The starting design is a 66-residue minibinder that lays two helices against a mostly helical face of the archaeal 50S ribosomal protein L7Ae. All structures and binding effects here are model predictions, and experiments might show something different.

Target sequence: MSKPFYVNYEQPEGLENDALTVLETVSADPSNIRKGTNETTKSVERGDAKLVFLALDVDPPEIVAHIPLLCKDKKIPYMFVTTKEILGNACNLGVKTASCSIVNEGEVKAKIDNLAARIKELAGI

Starting binder sequence: DEDDEETERFYMRIIRRYRRELQRMEERGGGRPSEEEIERLRQRFVRELRKAIRDREKRKEEREDD

Structure prediction before any mutation:
């Protein structure tokens, strides 16, 4: 198994692409997202995060591994993205990022609610 | 950024202890620990993480007020 130890549910094929499409849409307004691990951590603890994204190629994995623990505690959906490069691109960044979160749903609330329900069932939250 | 790196290292230290405790539970039980044992460990480390996050935010807030 090459998956990091913080991956605690099996993510179905297609979920990543569905979620990235939504993230790309909301990130057109940067105020809708929090970018980077410290900002994502704060958004989860405050209860502001609606959906959290974690890259799978973070080295060492302990950089982001606290985030799933916090998300499970707060019942906030979290999901996985193959690389930091893919996640950075979806966040409309010029750089890679290990994690980010959506904090404002904007015009795509229904799509985010659908993703959240699917993820919560998978993650047991 | 220096503040981001310090924060990252602090949470990493907590998580490394969590990972070690999980490994010890697996070794002690000869395999997979129960879901209840995992959940109790998770809750303990979540409380520690949340305290660390709040303490970090408090120090940052005090710094900005000065």
């Amino acid at each position: 198994m090459s998956k990091p130890f913080y991956v605690n549910y099996e993510q179905p094929e297609g979920l990543e692409n569905d979620a990235l499409t939504v993230l790309e849409t909301v990130s057109a307004d940067p105020s809708n997202i929090r970018k980077g691990t410290n900002e994502t951590t704060k958004s989860v603890e405050r209860g502001d995060a609606k959906l959290v994204f974690l890259a799978l190629d973070v080295d060492p994995p302990e950089i982001v591994a606290h985030i799933p623990l916090l998300c499970k505690d707060k019942k906030i959906p979290y999901m996985f993205v193959t690389t930091k490069e893919i996640l950075g691109n979806a966040c409309n960044l010029g750089v890679k990022t290990a994690s980010c979160s959506i904090v404002n749903e904007g015009e795509v609330k229904a799509k985010i609610d659908n993703l959240a329900a699917r993820i919560k069932e998978l993650a047991g939250i | 950024d220096e503040d981001d790196e310090e924060t990252e290292r602090f949470y990493m230290r907590i998580i490394r202890r969590y990972r070690r405790e999980l490994q010890r539970m697996e070794e002690r039980g000869g395999g997979r620990p129960s879901e209840e044992e995992i959940e109790r460990l998770r809750q303990r480390f979540v409380r520690e993480l949340r305290k660390a996050i709040r303490d970090r935010e408090k120090r940052k807030e005090e710094r900005e007020d000065d």

The binder's first helix runs from target N38 past I63 and E62 to F5, with binder Y11 and I15 resting against target H66. The second helix covers target L69 and L70 and forms salt bridges with target K42, E45, R46 and D73. Substitutions always refer to the binder, and each variant is built on the running best, initially the starting design.

The first variant combines R42Q and A52V. Binder R42 rests on target L69 and K72, close to the lysine's positive charge, while A52 has no lasting contact. The pair is predicted to improve binding and becomes the running best. Q42 keeps L69 and hydrogen-bonds to K72, and binder L49 gains target L70. Trading charge repulsion for a hydrogen bond is the likely benefit, though V52, still off the interface, could contribute indirectly.

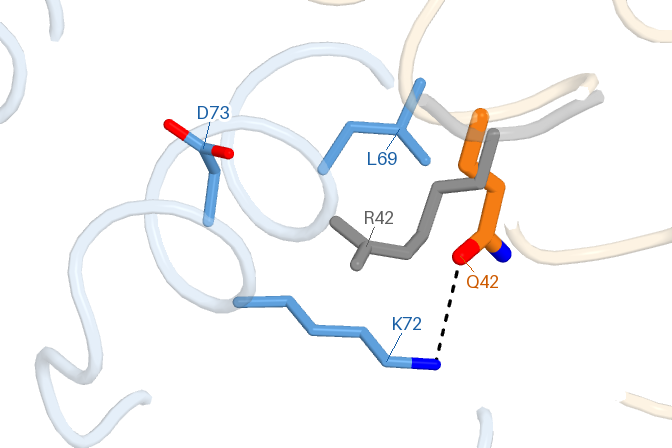
R42Q beside target L69, K72 and D73, with the old side chain gray, the new one orange and target residues blue. These views use one predicted model apiece and draw its polar contacts as dashes; some don't hold up in repeat predictions, and the text doesn't count them.

D4E and Q42E alter the hydrogen-bonding partners of target N38 and K72, respectively. Their predicted effect is to leave binding about as it is, so the running best stands. E42 forms a salt bridge with K72, but the longer E4 only grazes N38. A gain and a loss may cancel, or neither may matter much.

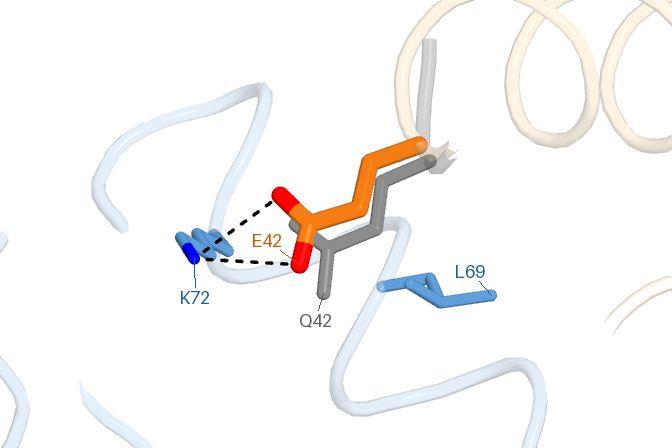
Q42E with target L69 and K72.

Next come M12L, R19N and E57D. M12 lies on target E62 and I63, R19 touches target F5 and pairs with E62, and E57 pairs with target K42 and R46. Put simply, the model has this binder sticking far less tightly. L12 loses I63, N19 offers E62 a hydrogen bond in place of a salt bridge, and D57 makes no stable contact. Aspartate keeps the charge of glutamate but apparently lacks the reach.

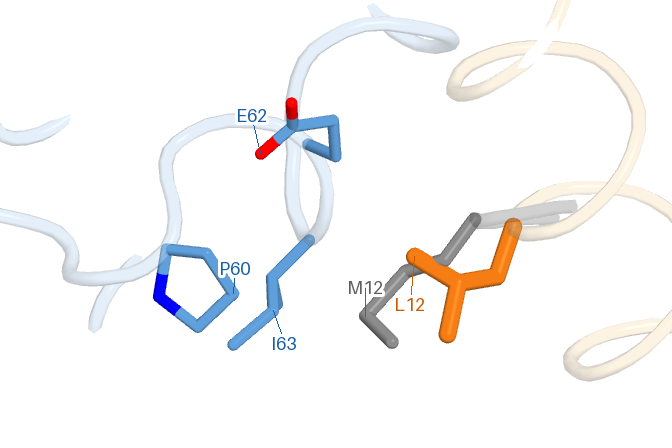
M12L with target P60, E62 and I63.

I15W and Q42V change the isoleucine nestled among target F5, E62, A65 and H66, and the glutamine bonded to target K72. This variant is expected to bind far more weakly than the running best. No reliable pose emerges. Tryptophan may be too bulky for the isoleucine's niche, and valine's side chain cannot hydrogen-bond to the lysine.

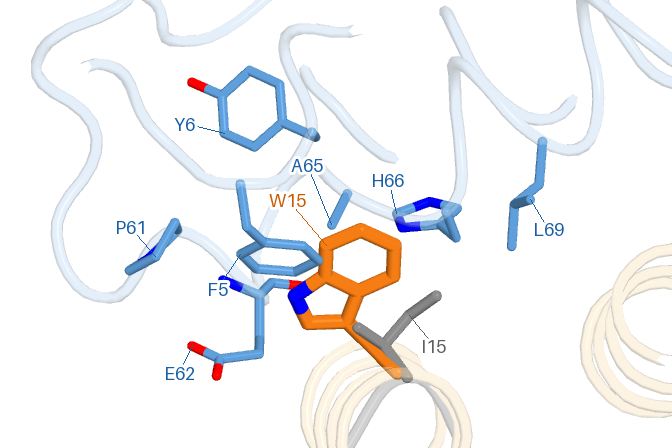
I15W laid onto the earlier pose, with target residues including F5, E62, A65 and H66.

I15V shortens the same isoleucine, while Y18P replaces a tyrosine lying on target L69. Modeling suggests that the binder loses much of its affinity, and its placement becomes uncertain. Proline within a helix disrupts backbone hydrogen bonding, which could suffice as an explanation, so little can be concluded about the valine.

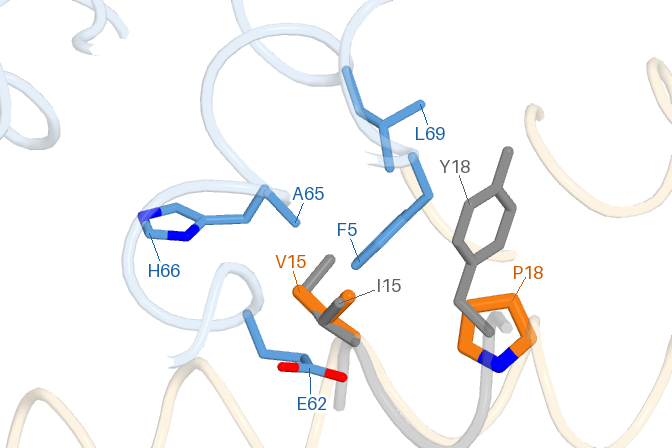
I15V and Y18P with target F5, E62, A65, H66 and L69.

R16Y, Y18Q and I53T involve both helices. R16 touches target E62, Y18 covers target L69, and I53 sits against target T41, E45 and L70. With these applied, predicted binding is much reduced. The model finds no convincing arrangement, perhaps because glutamine and threonine give the target's leucines less nonpolar surface, while tyrosine removes a positive charge beside E62.

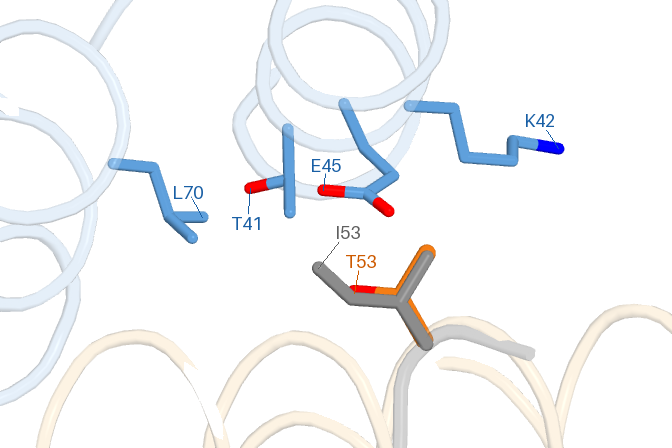
I53T laid onto the earlier pose, with target T41, K42, E45 and L70.

D4L and R19I put hydrocarbon in place of the aspartate bonded to target N38 and the arginine that meets target F5 and E62. They are expected to impair binding severely. Both new side chains touch the same partners, but their hydrogen bonds and salt bridge are gone, and binder E8, I15 and Q42 also lose interactions. Touch alone seems a poor replacement for polar pairing here.

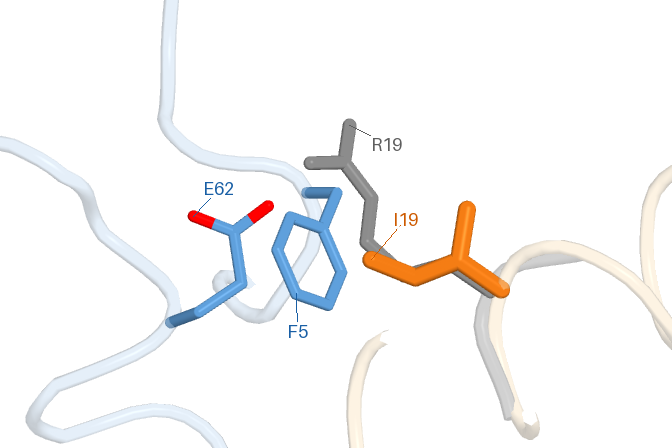
R19I with target F5 and E62.

Another variant carries Y11D, L49S and K60R. Y11 rests on target T41 and H66, L49 on target H66, L69 and L70, and binder K60 is near the like-charged target K42. What the set does to predicted binding is weaken it greatly, leaving no dependable pose. Small polar residues probably strip the cover from H66, while arginine preserves the repulsion.

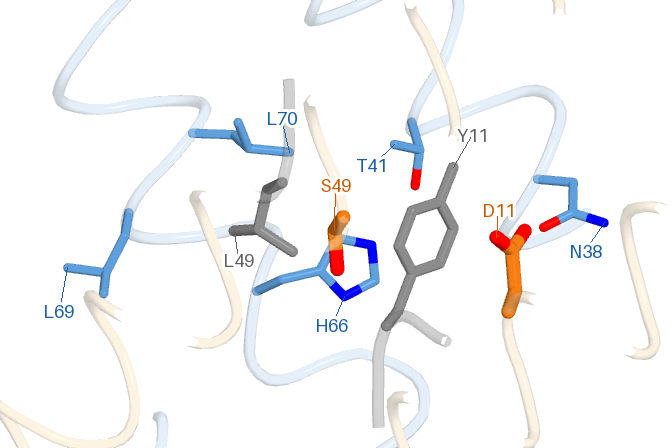
L49S and Y11D with target N38, T41, H66, L69 and L70.

D4Y, M12G and L49A change the partners of target N38, of E62 and I63, and of H66, L69 and L70, respectively. Put simply, this binder is expected to hold on much less tightly. Y4 turns to target I63 and A98, while G12 and A49 scarcely reach the target. Binder F45 now meets target H66 and L69, but evidently cannot make up for the lost packing and hydrogen bonds.

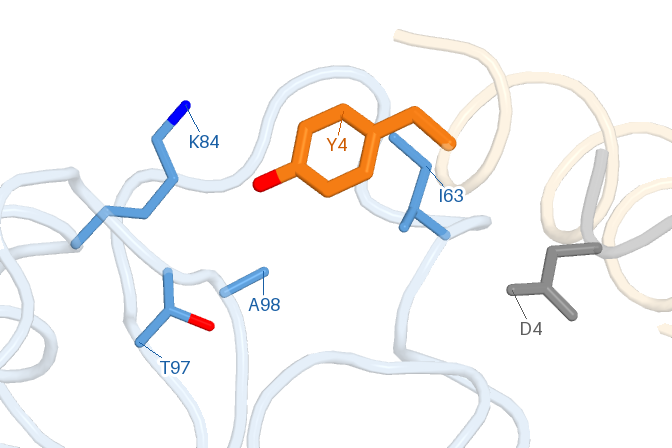
D4Y with target I63, K84, T97 and A98, the old binder laid onto the new pose.

M12R and L49H revisit the methionine on target E62 and I63 and the leucine on target H66, L69 and L70. The variant is predicted to show far weaker binding than the running best. It cannot be placed with confidence. Arginine might have paired with E62, but both positions face nonpolar side chains that probably suit these polar replacements poorly.

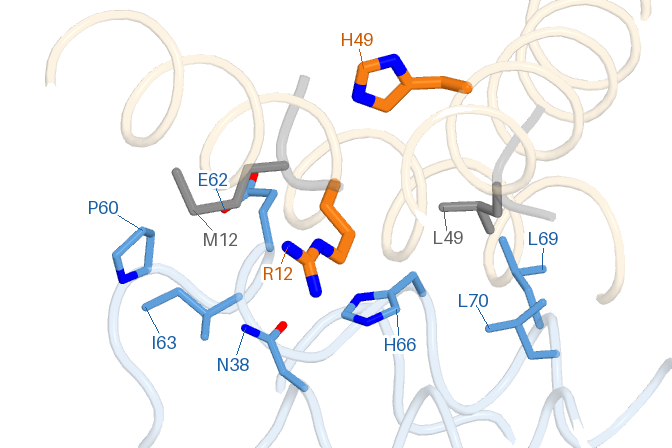
L49H and M12R laid onto the earlier pose, with target residues including E62, I63, H66, L69 and L70.

D4S and M12I again alter the residues facing target N38 and target E62 and I63. Modeling suggests that the binder roughly retains its affinity, and the running best is unchanged. S4 still hydrogen-bonds to N38, and I12 keeps both of methionine's partners. Binder R16 gains a salt bridge to E62 while Q42 loses its bond to target K72. Preserving each position's role may be what makes the pair tolerable.

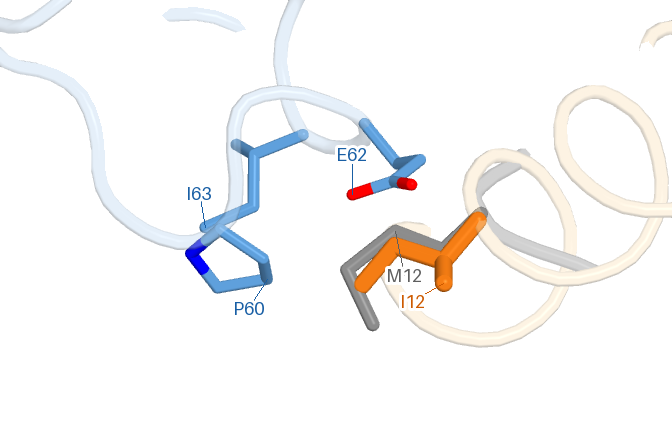
M12I with target P60, E62 and I63.

I15L, Y18E and E57Q affect the niche between target F5 and H66, the cover over target L69, and the salt bridges to target K42 and R46. With these in place, modeled binding is far poorer, and no trustworthy pose is found. Charge beside L69 and neutralization of position 57 are both plausible costs, obscuring any effect of leucine's different branching.

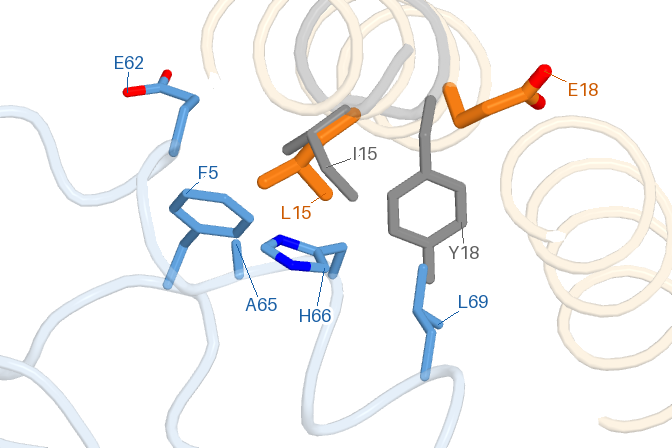
I15L and Y18E laid onto the earlier pose, with target F5, E62, A65, H66 and L69.

R16E, E57N and K60I change charged residues: R16 against target E62, E57 paired with target K42 and R46, and binder K60 near that same lysine. Together they are predicted to weaken binding greatly. The binder shifts, with E16 only brushing E62, N57 just reaching target E45, and I60 out of contact. Removing one repulsion apparently cannot offset creating another and losing the salt bridges.

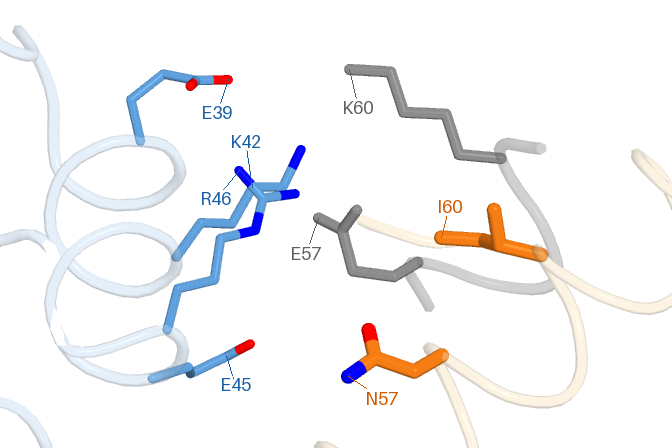
E57N and K60I with target E39, K42, E45 and R46.

Y11L, R16N and Y18Q all fall on the first helix, where the original residues meet target T41 and H66, E62, and L69, respectively. Their computed effect is to weaken binding sharply. No pose is well supported. Leucine remains hydrophobic, but losing both broad aromatic faces may leave too little surface against the target.

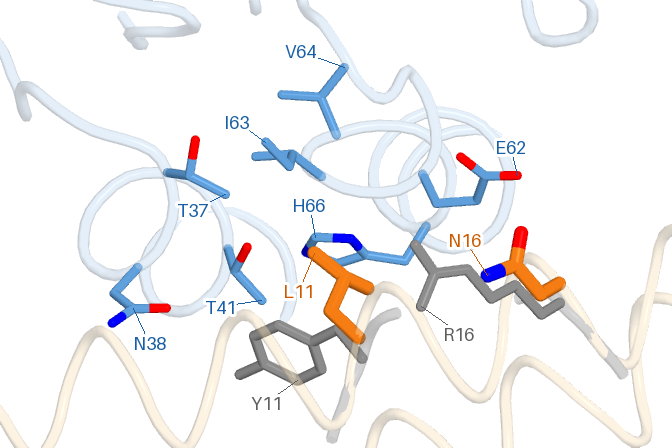
Y11L and R16N laid onto the earlier pose, with target residues including T41, E62, I63 and H66.

F45I, L49I and D66Q follow. Binder F45 and the terminal D66 have no persistent contacts, whereas L49 touches target H66, L69 and L70. Put simply, the trio is predicted to make the binder stick more tightly, and it becomes the running best. I45 grazes L69 and I49 keeps only H66, while binder E8 loses target I63 and I53 loses L70. These sparser contacts do not explain the gain.

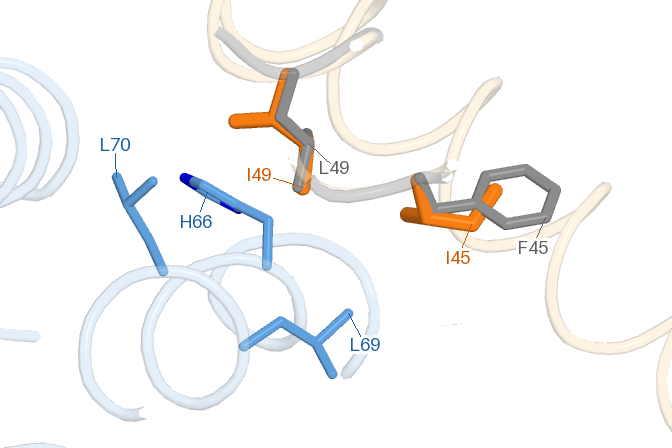
L49I and F45I with target H66, L69 and L70.

Y11H, M12H and Q43R replace the tyrosine on target T41 and H66, the methionine on target E62 and I63, and a glutamine that skims target D73. This variant is expected to bind much more weakly than the running best. Its position on the target is unresolved. Histidine is smaller than tyrosine and more polar than methionine, so the pair may pack poorly, whatever arginine offers D73.

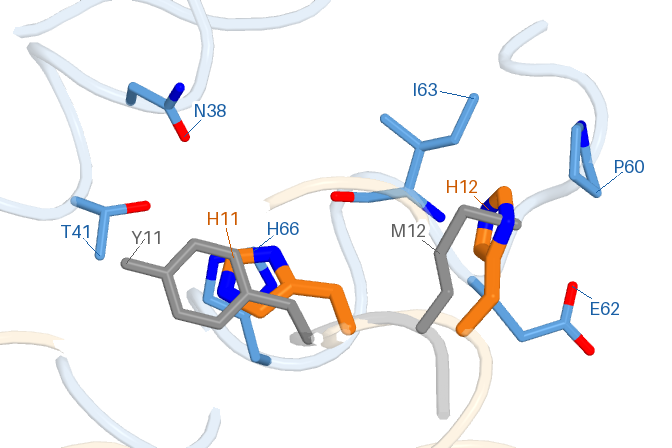
Y11H and M12H laid onto the earlier pose, with target residues including T41, E62, I63 and H66.

E8I, M12V and R13A sit close together. E8 now only brushes target T37 and N38, M12 lies on target E62 and I63, and R13 has no regular partner. Modeling suggests that the binder gains affinity, and all three are kept. I8 settles against T37, N38 and I63, V12 preserves methionine's contacts, and A13 stays clear. Added nonpolar packing at position 8 is the likeliest reason, although it is not tested alone.

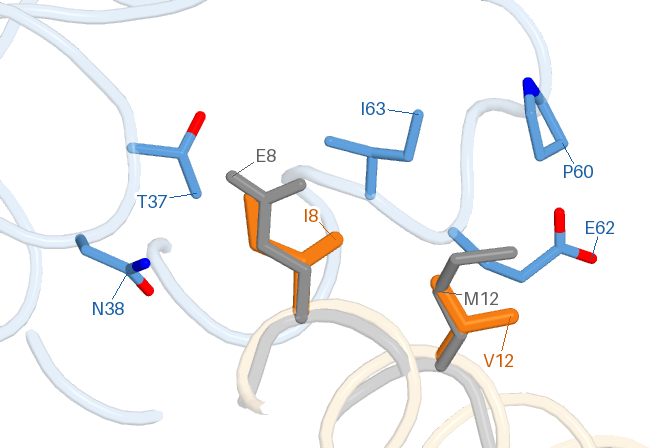
M12V and E8I with target T37, N38, P60, E62 and I63.

This is the best design overall, carrying E8I, M12V, R13A, R42Q, F45I, L49I, A52V and D66Q. It has a confidently modeled interface and is predicted to bind far better than the start.

Final binder sequence: DEDDEETIRFYVAIIRRYRRELQRMEERGGGRPSEEEIERLQQRIVREIRKVIRDREKRKEEREDQ

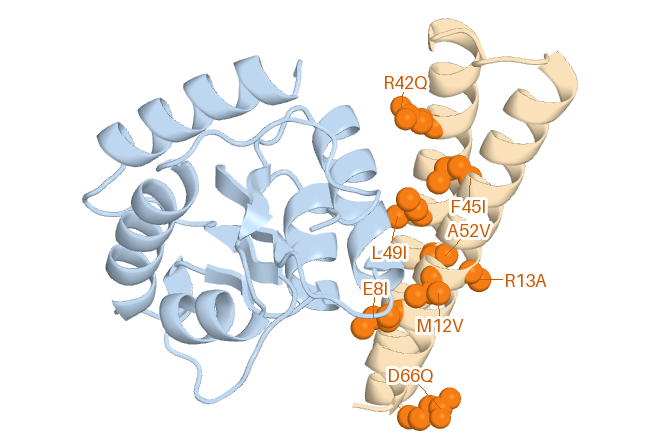
The final complex, with the target pale blue, the binder pale orange and the changed side chains as orange spheres.

The predictions favor a nonpolar center over target I63, H66 and L69. On the binder, that means isoleucine at 8, valine, isoleucine or methionine at 12, and leucine or isoleucine at 49. It also means keeping Y11, I15, Y18 and I53: every variant altering one of them fares far worse, though always alongside other substitutions.

Around that center, the predictions favor polar side chains of matching charge and reach: a short hydrogen-bonding residue at 4 for target N38, arginines at 16 and 19 for target E62, glutamine or perhaps glutamate at 42 for target K72, and glutamate at 57 for target K42. Binder R50 pairs with target E45 and D73 in both the starting and final designs, but is never varied. The changes to avoid appear to be polar or very small residues in the center, extra bulk at 15, proline within a helix, like charges facing target E62 or K72, and replacements that break the salt bridges at 19 and 57.